Substitutions in a minibinder against bacterial porphobilinogen deaminase

The target was bacterial porphobilinogen deaminase, with the sequence: MLSPLNHKLTEMAVRAERAFLRRLEGGCQVPIAAHASFHEGGLTLAGMVAELDGRNVVRGEVLGSGEEAEELGVRLAEELLARGADNILRNIYGK

The starting binder had the sequence: HRLSAKELAERFEEKAPKILEKAKEKGEKYVERAIELRKMFRSFMKRGNLENARFFFNSFLWFAKYSLGAGELVSEELLRAVQ

Here is the predicted structure of the unmutated complex.
Amino acid sequence: MLSPLNHKLTEMAVRAERAFLRRLEGGCQVPIAAHASFHEGGLTLAGMVAELDGRNVVRGEVLGSGEEAEELGVRLAEELLARGADNILRNIYGK
Amino acid sequence: HRLSAKELAERFEEKAPKILEKAKEKGEKYVERAIELRKMFRSFMKRGNLENARFFFNSFLWFAKYSLGAGELVSEELLRAVQ
């Protein structure tokens, strides 16, 4: 049974991860993942986009409050796109 | 305490069936996501890309903890060992 705090942390983590995945528009075949870590200073969202063969990987983290969960997800996605994840996704989709 | 490739695979395959069963209790959408994460982990393990495999295993464990509410399947020691 989740305590009230654990339920809130769950909601924030899920919102952040979903926003990240949604912004990247990733499908079932795309190696995209993110996960949230909670700590004294707030929420860290770590994410990855990789080519299917694993040769090219773009990883990153963003830090913020859990109240910004969806914004953190979008921000991380856009940072990865700016650092080359857009090329990885284009290669997977075949342009 | 970082897991070797063999240990990583063993720990993943030990946890995956229980996490998948929990996902079935939550609904089809959760099952689909669990299967995607498992597929990515296995794909990177097959290619020998341990760093990416660890990332997806960690993502799988956090999904179980927060999305499925199955924190009893996810110890702090395992989370540290997978990193």
């Amino acid at each position: 049974m989740l305590s009230p705090l654990n339920h809130k942390l769950t909601e924030m983590a899920v919102r952040a991860e979903r926003a990240f995945l949604r912004r990247l528009e990733g499908g079932c075949q795309v190696p995209i993942a993110a996960h949230a870590s909670f700590h004294e200073g707030g929420l860290t969202l770590a994410g990855m986009v990789a080519e299917l063969d694993g040769r090219n990987v773009v990883r990153g983290e963003v830090l913020g409050s859990g109240e910004e969960a969806e914004e953190l997800g979008v921000r991380l996605a856009e940072e990865l796109l700016a650092r080359g994840a857009d090329n990885i996704l284009r290669n997977i989709y075949g342009k | 305490h970082r897991l070797s490739a063999k240990e990583l695979a063993e720990r993943f395959e030990e946890k995956a069936p229980k996490i998948l069963e929990k996902a079935k209790e939550k609904g089809e959408k959760y099952v689909e996501r669990a299967i995607e994460l498992r597929k990515m982990f296995r794909s990177f393990m097959k290619r020998g890309n341990l760093e990416n495999a660890r990332f997806f295993f960690n993502s799988f464990l956090w999904f179980a903890k927060y999305s499925l509410g199955a924190g009893e399947l996810v110890s702090e020691e395992l989370l540290r060992a997978v990193q």

All structures and outcomes described here were predicted by computation, and none was measured in an experiment.

In the first step, Arg33Pro/Arg47Asp was expected to weaken binding. Both positions lay in the binder's helix 2, where Arg33 had rested against target Leu21, and Arg47 had touched target Asp53 and hydrogen-bonded to the Leu52 backbone. The variant could not be placed reliably on the target. Proline may have distorted the helix, or aspartate may have been repelled by target Asp53. The starting design remained the baseline, the best design so far and the parent of the next variant.

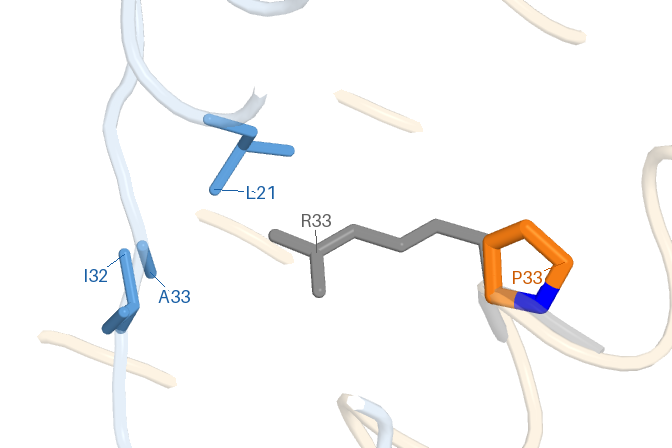
Arg33Pro laid onto the earlier design's pose near target Leu21, Ile32 and Ala33, with the old side chain gray, the new one orange and target residues blue. In every panel, a dashed line is a polar contact in that particular model; only those that persist from model to model count as bonds in the text.

Scoring Tyr66His, in helix 3, suggested better binding to the target. Tyrosine had lain against target Leu9, Thr10, Ala13 and Phe38. Histidine touched target Thr10 and Val14 and hydrogen-bonded to Glu17 and the Ala36 backbone, so its ring nitrogens seemed to suit polar groups that tyrosine had left unused. Elsewhere, binder Arg47 gained a hydrogen bond to the target's Asp53 backbone, while binder Lys39 lost its bond to target Gln29. Tyr66His entered the baseline.

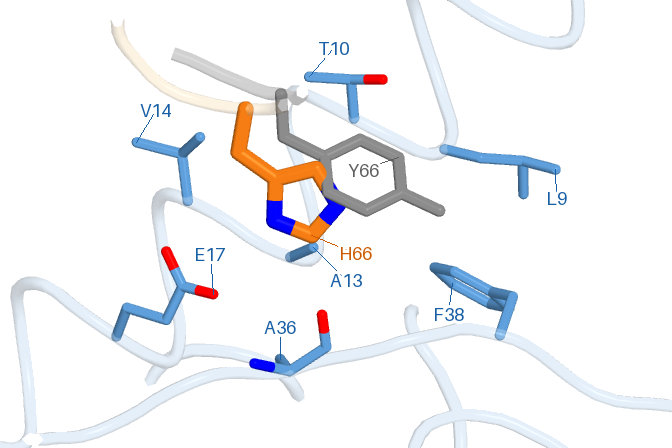
Tyr66His with target Leu9, Thr10, Ala13, Val14, Glu17, Ala36 and Phe38.

With Arg33Lys/Asn58Ala in place, predicted binding was weaker than for the baseline. Binder Arg33 had by now been hydrogen-bonding to the backbone of target Ile32, and Asn58 in helix 3 had leaned on target His35. No dependable pose emerged for the variant. Either shorter side chain might have fallen out of reach of its partner, and the pair was dropped.

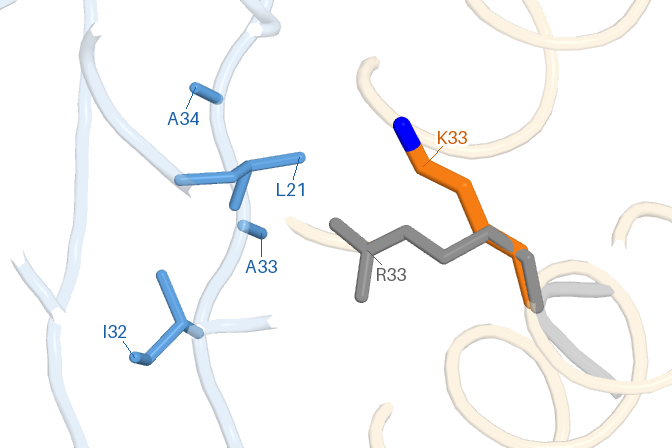
Arg33Lys laid onto the earlier design's pose, beside target Leu21, Ile32, Ala33 and Ala34.

The prediction for the Arg33Ile/Arg47Lys variant was that it bound the target far worse. The binder's arginines had made hydrogen bonds to the target backbone, Arg33 at Ile32 and Arg47 at Asp53. An isoleucine side chain cannot donate such a bond, and lysine would have kept a positive charge near target Arg55. The variant's placement was too uncertain to confirm either explanation, and the baseline stood.

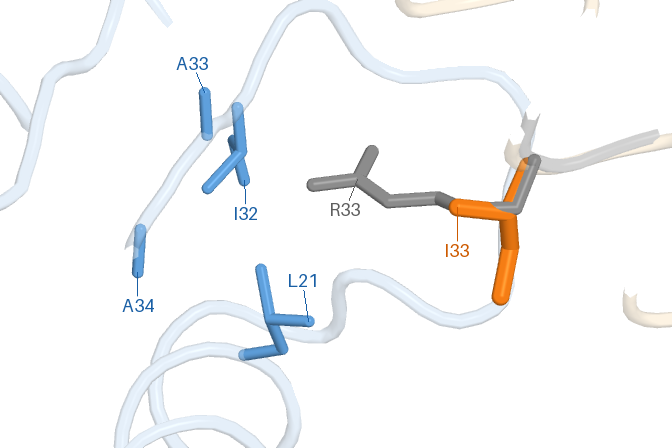
Arg33Ile overlaid on the earlier design's pose, with target Leu21, Ile32, Ala33 and Ala34.

Asn58Thr was expected to improve binding. Old and new side chains both sat against target His35, and over in helix 2, binder Glu36 picked up a contact with target Val30. Threonine's compact, branched shape may have fitted the histidine ring more snugly, though the contacts alone did not clearly explain the gain. Thr58 was carried forward.

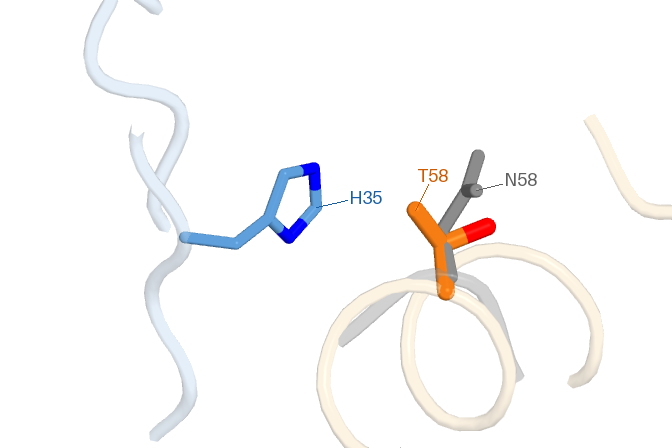
Asn58Thr beside target His35.

Scoring Glu36Leu/Trp62Tyr suggested far better binding. In helix 2, Glu36 had lain along the target loop at Cys28, Gln29 and Val30, whereas leucine covered Gln29, Val30 and Pro31. In helix 3, Tyr62 kept the tryptophan's contacts with target His35 and Ser37. A hydrophobic side chain plausibly suited the loop's valine and proline better than a carboxylate did, but neither substitution was tried alone, so the credit could not be divided. Both joined the baseline.

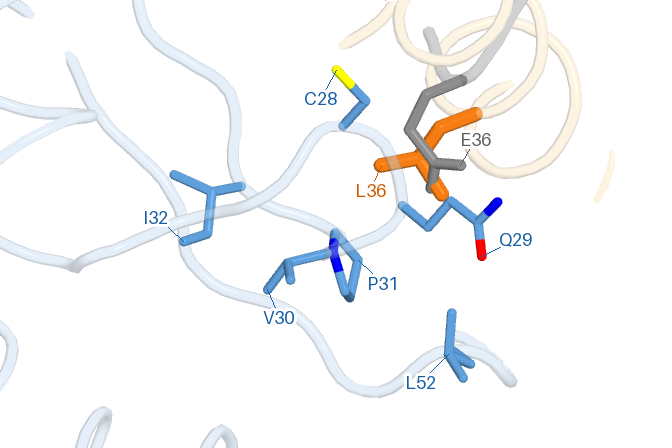
Glu36Leu with target Cys28 through Ile32 and Leu52.

With Phe56Tyr in place, modelled binding was about the same as for the baseline. This helix 3 ring still met Ala33 and Met48 on the target's strands, and the added hydroxyl hydrogen-bonded to the backbone of target Pro31. The new bond may only have repaid the cost of taking the hydroxyl out of water. The baseline kept Phe56.

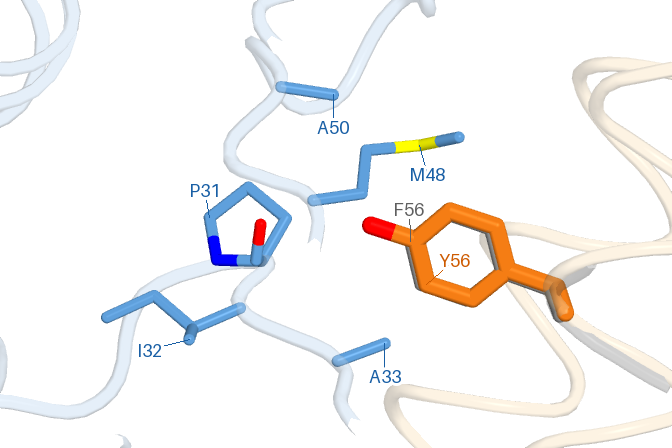
Phe56Tyr among target Pro31, Ile32, Ala33, Met48 and Ala50.

For the Phe55Val variant, the prediction was far worse binding. From helix 3, phenylalanine had spread across the target's strands, touching Ala33, His35, Ala46, Gly47, Met48 and Arg59. Valine reached only Met48. Binder Phe56 and Ser59 gained contacts nearby, but these apparently could not replace a broad ring lying over small alanine and glycine residues. The substitution was not kept.

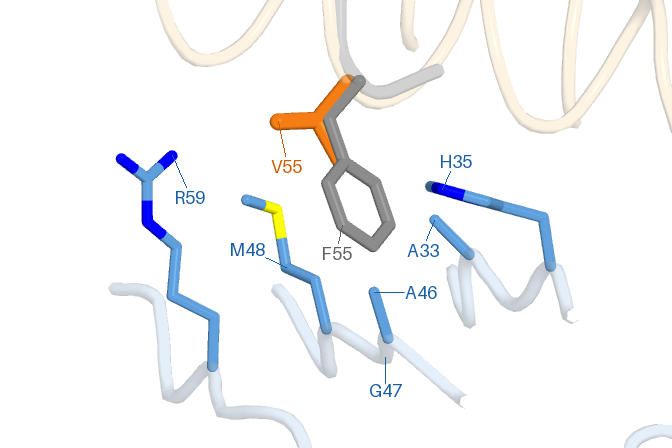
Phe55Val with target Ala33, His35, Ala46, Gly47, Met48 and Arg59.

Ser43Arg/Tyr62Asn was expected to weaken binding. Ser43 in helix 2 had hydrogen-bonded to the backbone of target Asp53, while arginine merely rested against that residue. Asn62 only grazed target Glu17 and His35, where tyrosine had sat against His35 and Ser37, and binder His66 lost its hydrogen bond to target Glu17. Losses at either site could have accounted for the result, and the baseline was unchanged.

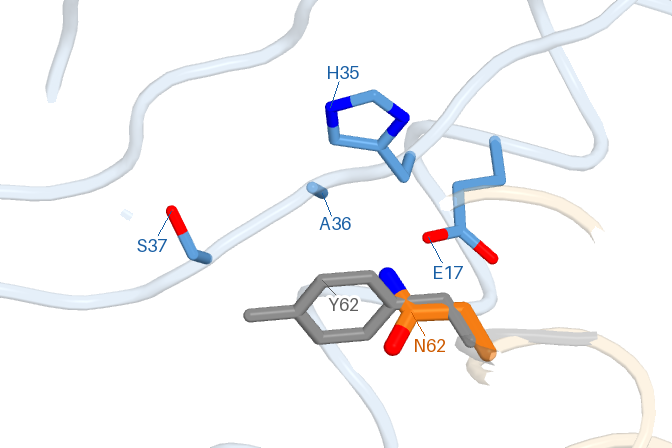
Tyr62Asn near target Glu17, His35, Ala36 and Ser37.

Scoring Tyr62Leu suggested poorer binding to the target. Leucine held on to target His35 but not Ser37, and the hydrogen bond from binder His66 to target Glu17 disappeared again. This step changed position 62 alone, and it implied that hydrophobic bulk was not enough there. A flat ring may both have covered the strand better and helped to position the neighbouring His66. Tyr62 stayed.

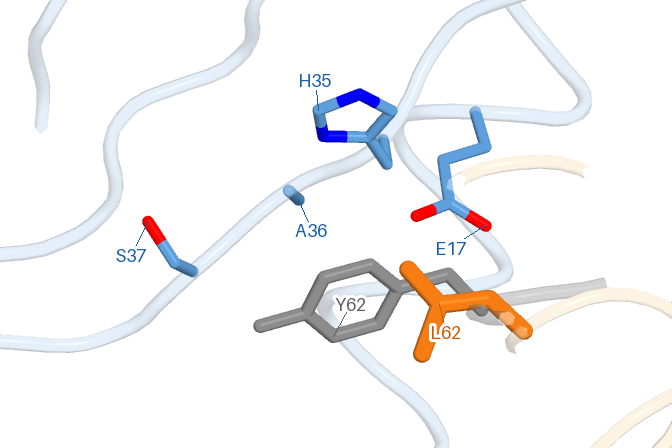
Tyr62Leu near target Glu17, His35, Ala36 and Ser37.

With Asn52Arg in place, computed binding was far weaker than for the baseline. Asn52, in helix 3, had touched target Met48 and hydrogen-bonded to target Arg59. Arginine instead reached the target's Val57 and Gly54 backbone, while binder Phe44 lost contact with target Ala50 and Val57. A long, positive side chain was probably a poor partner for target Arg59 and may also have crowded binder Phe44. Asn52 was retained.

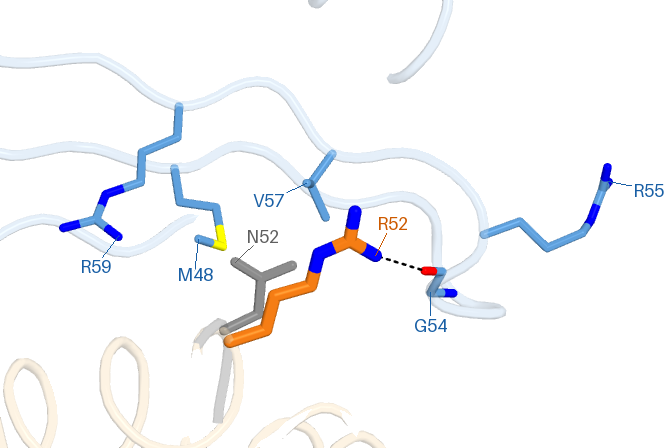
Asn52Arg with target Met48, Gly54, Arg55, Val57 and Arg59.

The Phe56Arg variant was predicted to bind the target far worse. Phenylalanine had occupied a nonpolar patch formed by target Ala33 and Met48, and with arginine there was no trustworthy pose from which to read new contacts. The likely difficulty was burying a charge against side chains that could not compensate for it. The variant was set aside.

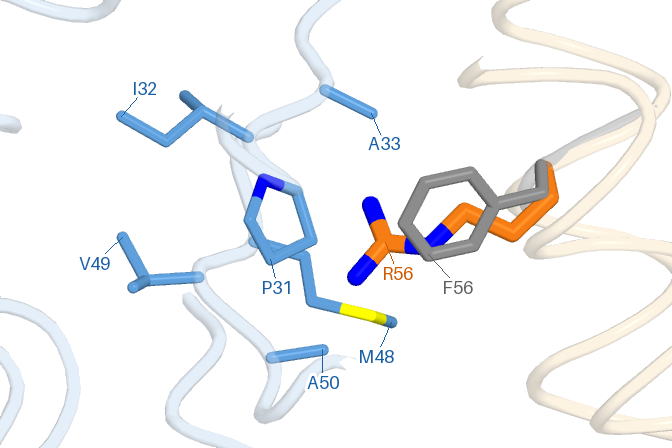
Phe56Arg laid onto the earlier design's pose, among target Pro31 through Ala33 and Met48 through Ala50.

Phe56Ile was expected to improve binding. Isoleucine kept the contact with target Met48 and gave up Ala33, but helix 2 gained ground: binder Leu37 now met target Ala33, binder Met40 met target Ile32, and binder Ser43 hydrogen-bonded to the target's Leu52 backbone. Contacts from binder Glu32 to target Cys28 and from binder Phe44 to target Ala50 were lost. A smaller side chain that was still nonpolar may have let the adjacent helix settle more closely. Ile56 became part of the baseline.

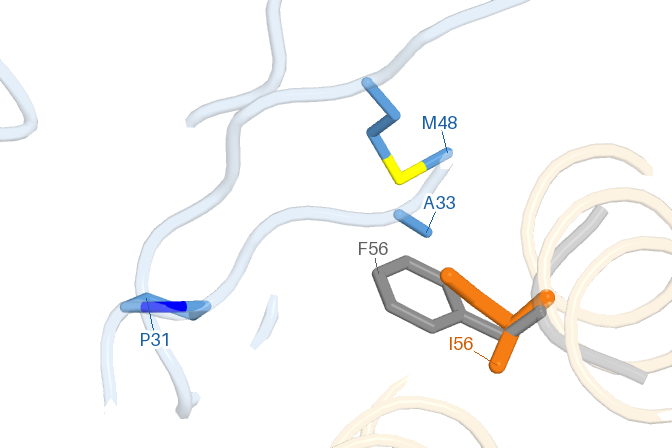
Phe56Ile with target Pro31, Ala33 and Met48.

Scoring His66Arg suggested essentially unchanged binding. Histidine had touched target Thr10, Val14 and Glu17, with a hydrogen bond to the glutamate. Arginine lay against target Ala13 and Val14, formed a salt bridge with Glu17 and bonded to the Ala36 backbone. These gains may have been offset as binder Leu37 left target Ala33 and binder Tyr62 left target Ser37. Either residue seemed an adequate partner for the glutamate, and His66 remained.

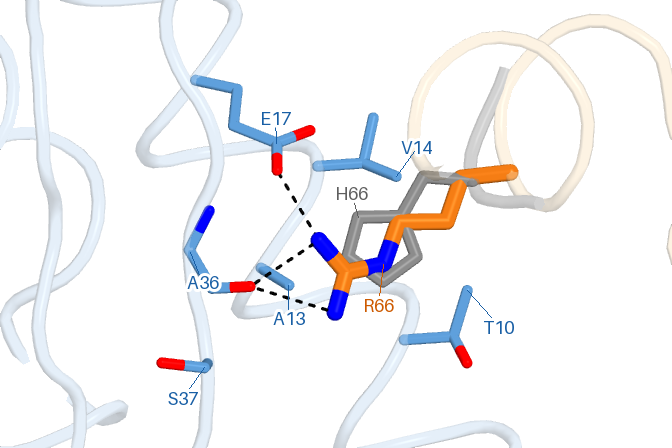
His66Arg with target Thr10, Ala13, Val14, Glu17, Ala36 and Ser37.

With Phe55Tyr/Thr58Ser in place, predicted binding was weaker than for the baseline. Tyr55 kept most of the phenylalanine's contacts and added hydrogen bonds to the target backbone at Gly47 and Gly60, but lost target Ala33. Ser58, lacking threonine's methyl group, scarcely reached target His35. The cost could have come from burying the tyrosine hydroxyl, from thinner packing at position 58, or from both. Neither substitution was adopted.

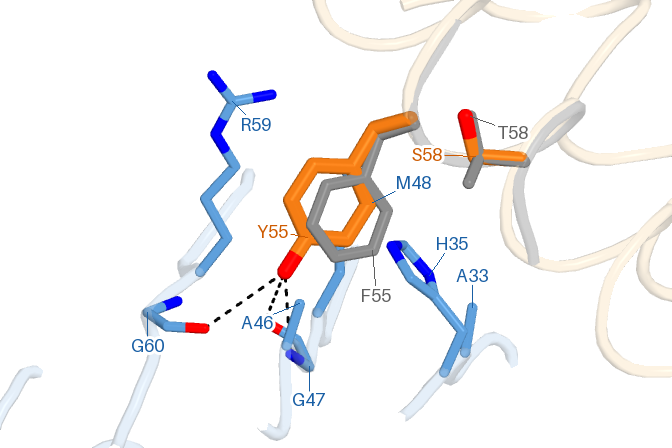
Phe55Tyr/Thr58Ser with target Ala33, His35, Ala46 through Met48, Arg59 and Gly60.

As for the Tyr62His variant, it was computed to bind about as well as the baseline. Histidine stayed against target His35 and exchanged the Ser37 contact for hydrogen bonds to target Glu17 and the Ala36 backbone. Binder Ser59 gained a bond to the target's Ala34 backbone, while binder His66 lost its packing against target Glu17. Set beside the leucine result, this supported a preference for an aromatic ring at position 62. The baseline kept tyrosine.

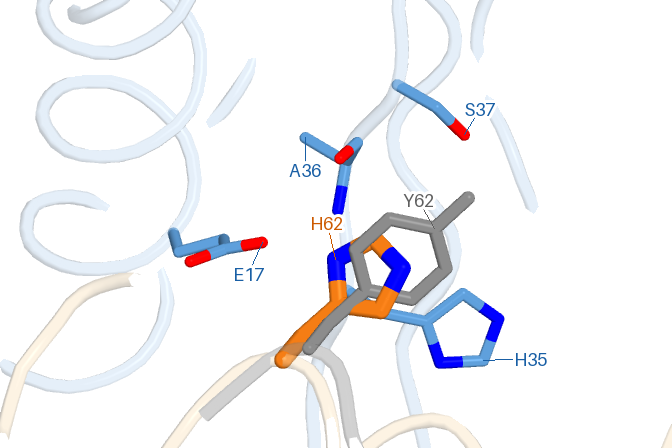
Tyr62His beside target Glu17, His35, Ala36 and Ser37.

Leu36Ile/Ser43Ala was expected to leave binding much as it was. Ile36 still met target Gln29 and Pro31 but traded Val30 for Leu52. Ala43 stayed against target Asp53 without the serine's bond to the Leu52 backbone. Binder Lys29, Glu32 and Arg33 gained contacts at target Gly27 or Cys28, while binder Met40 parted from target Ile32. The gains and losses along helix 2 appeared to cancel, and the pair was not carried forward.

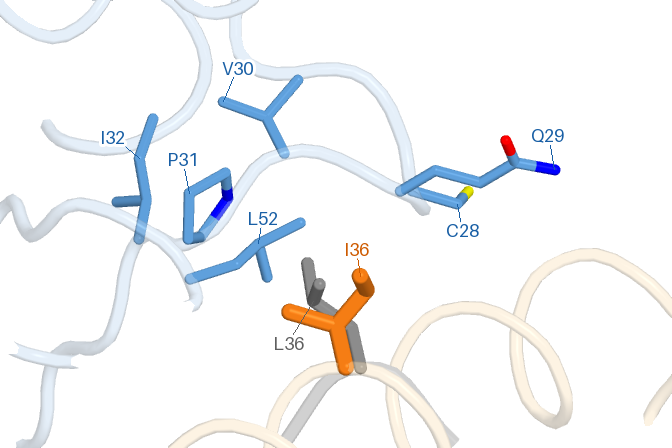
Leu36Ile with target Cys28 through Ile32 and Leu52.

Scoring Arg33Lys/Leu37Arg suggested poorer binding. Binder Arg33 had lain against target Leu21 and bonded to the Ile32 backbone, and lysine gave up both for a salt bridge with target Glu25. Binder Leu37 had covered target Ala33, whereas arginine only brushed Leu21, Ile32 and Ala33. Binder Phe55 also lost touch with target Ala33. The salt bridge was presumably too little to make up for the lost contacts, although neither substitution could be blamed separately. The baseline stood.

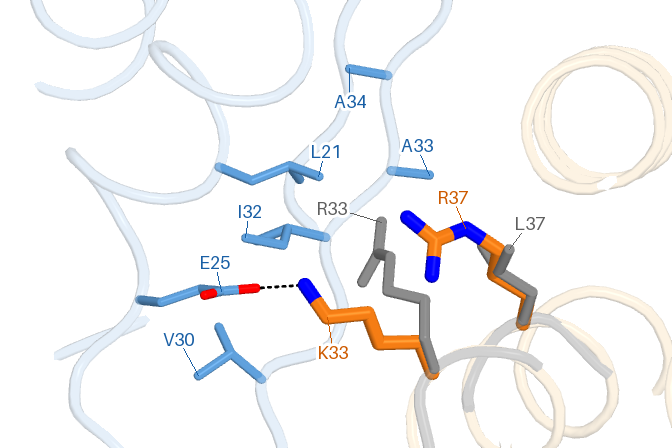
Arg33Lys/Leu37Arg with target Leu21, Glu25, Val30 and Ile32 through Ala34.

With Ser43Ala alone in place, modelled binding was about the same as for the baseline. Alanine again preserved the contact with target Asp53 and lost the hydrogen bond to the target's Leu52 backbone. That bond therefore seemed to contribute little, perhaps because water could satisfy the same groups. Ser43 was left as it was.

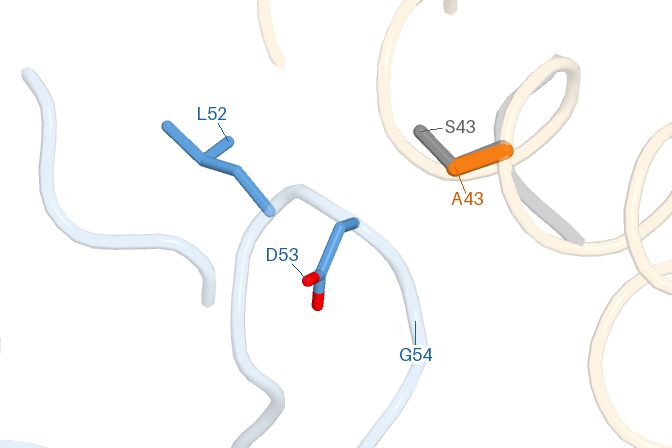
Ser43Ala beside target Leu52, Asp53 and Gly54.

The best design overall carried Glu36Leu/Phe56Ile/Asn58Thr/Trp62Tyr/Tyr66His. It was predicted to bind far better than the starting design, and its interface was modelled with confidence.

Its sequence was: HRLSAKELAERFEEKAPKILEKAKEKGEKYVERAILLRKMFRSFMKRGNLENARFIFTSFLYFAKHSLGAGELVSEELLRAVQ

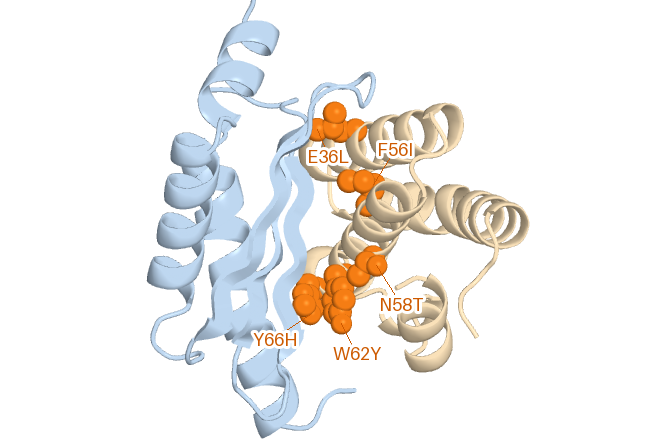
The whole final complex, with the target pale blue, the binder pale orange and the side chains that differ from the start as orange spheres.

The predictions favored a binder whose helix 3 lay closely over the target's strands around His35 and Met48. On that helix they favored the broad ring of Phe55 and an uncharged, hydrophobic residue at 56, where isoleucine did best. They preferred asparagine to arginine at 52, next to target Arg59, and threonine to asparagine at 58, against target His35. Binder position 62 was best served by a tyrosine or histidine ring, and position 66 by a histidine or arginine able to bond with target Glu17.

On helix 2, the favored design set nonpolar Leu36, Leu37 and Met40 along target Gln29 through Ala33, and Phe44 against target Met48, Gly54 and Val57. It also kept binder Arg33 and Arg47, although these were only ever changed as part of paired substitutions. Position 43 accepted serine or alanine. The predictions argued against shrinking binder Phe55 to valine, placing arginine at 52 or 56, or removing the ring at 62. They also gave little reward to new hydrogen bonds or salt bridges that displaced close packing on the target's strands.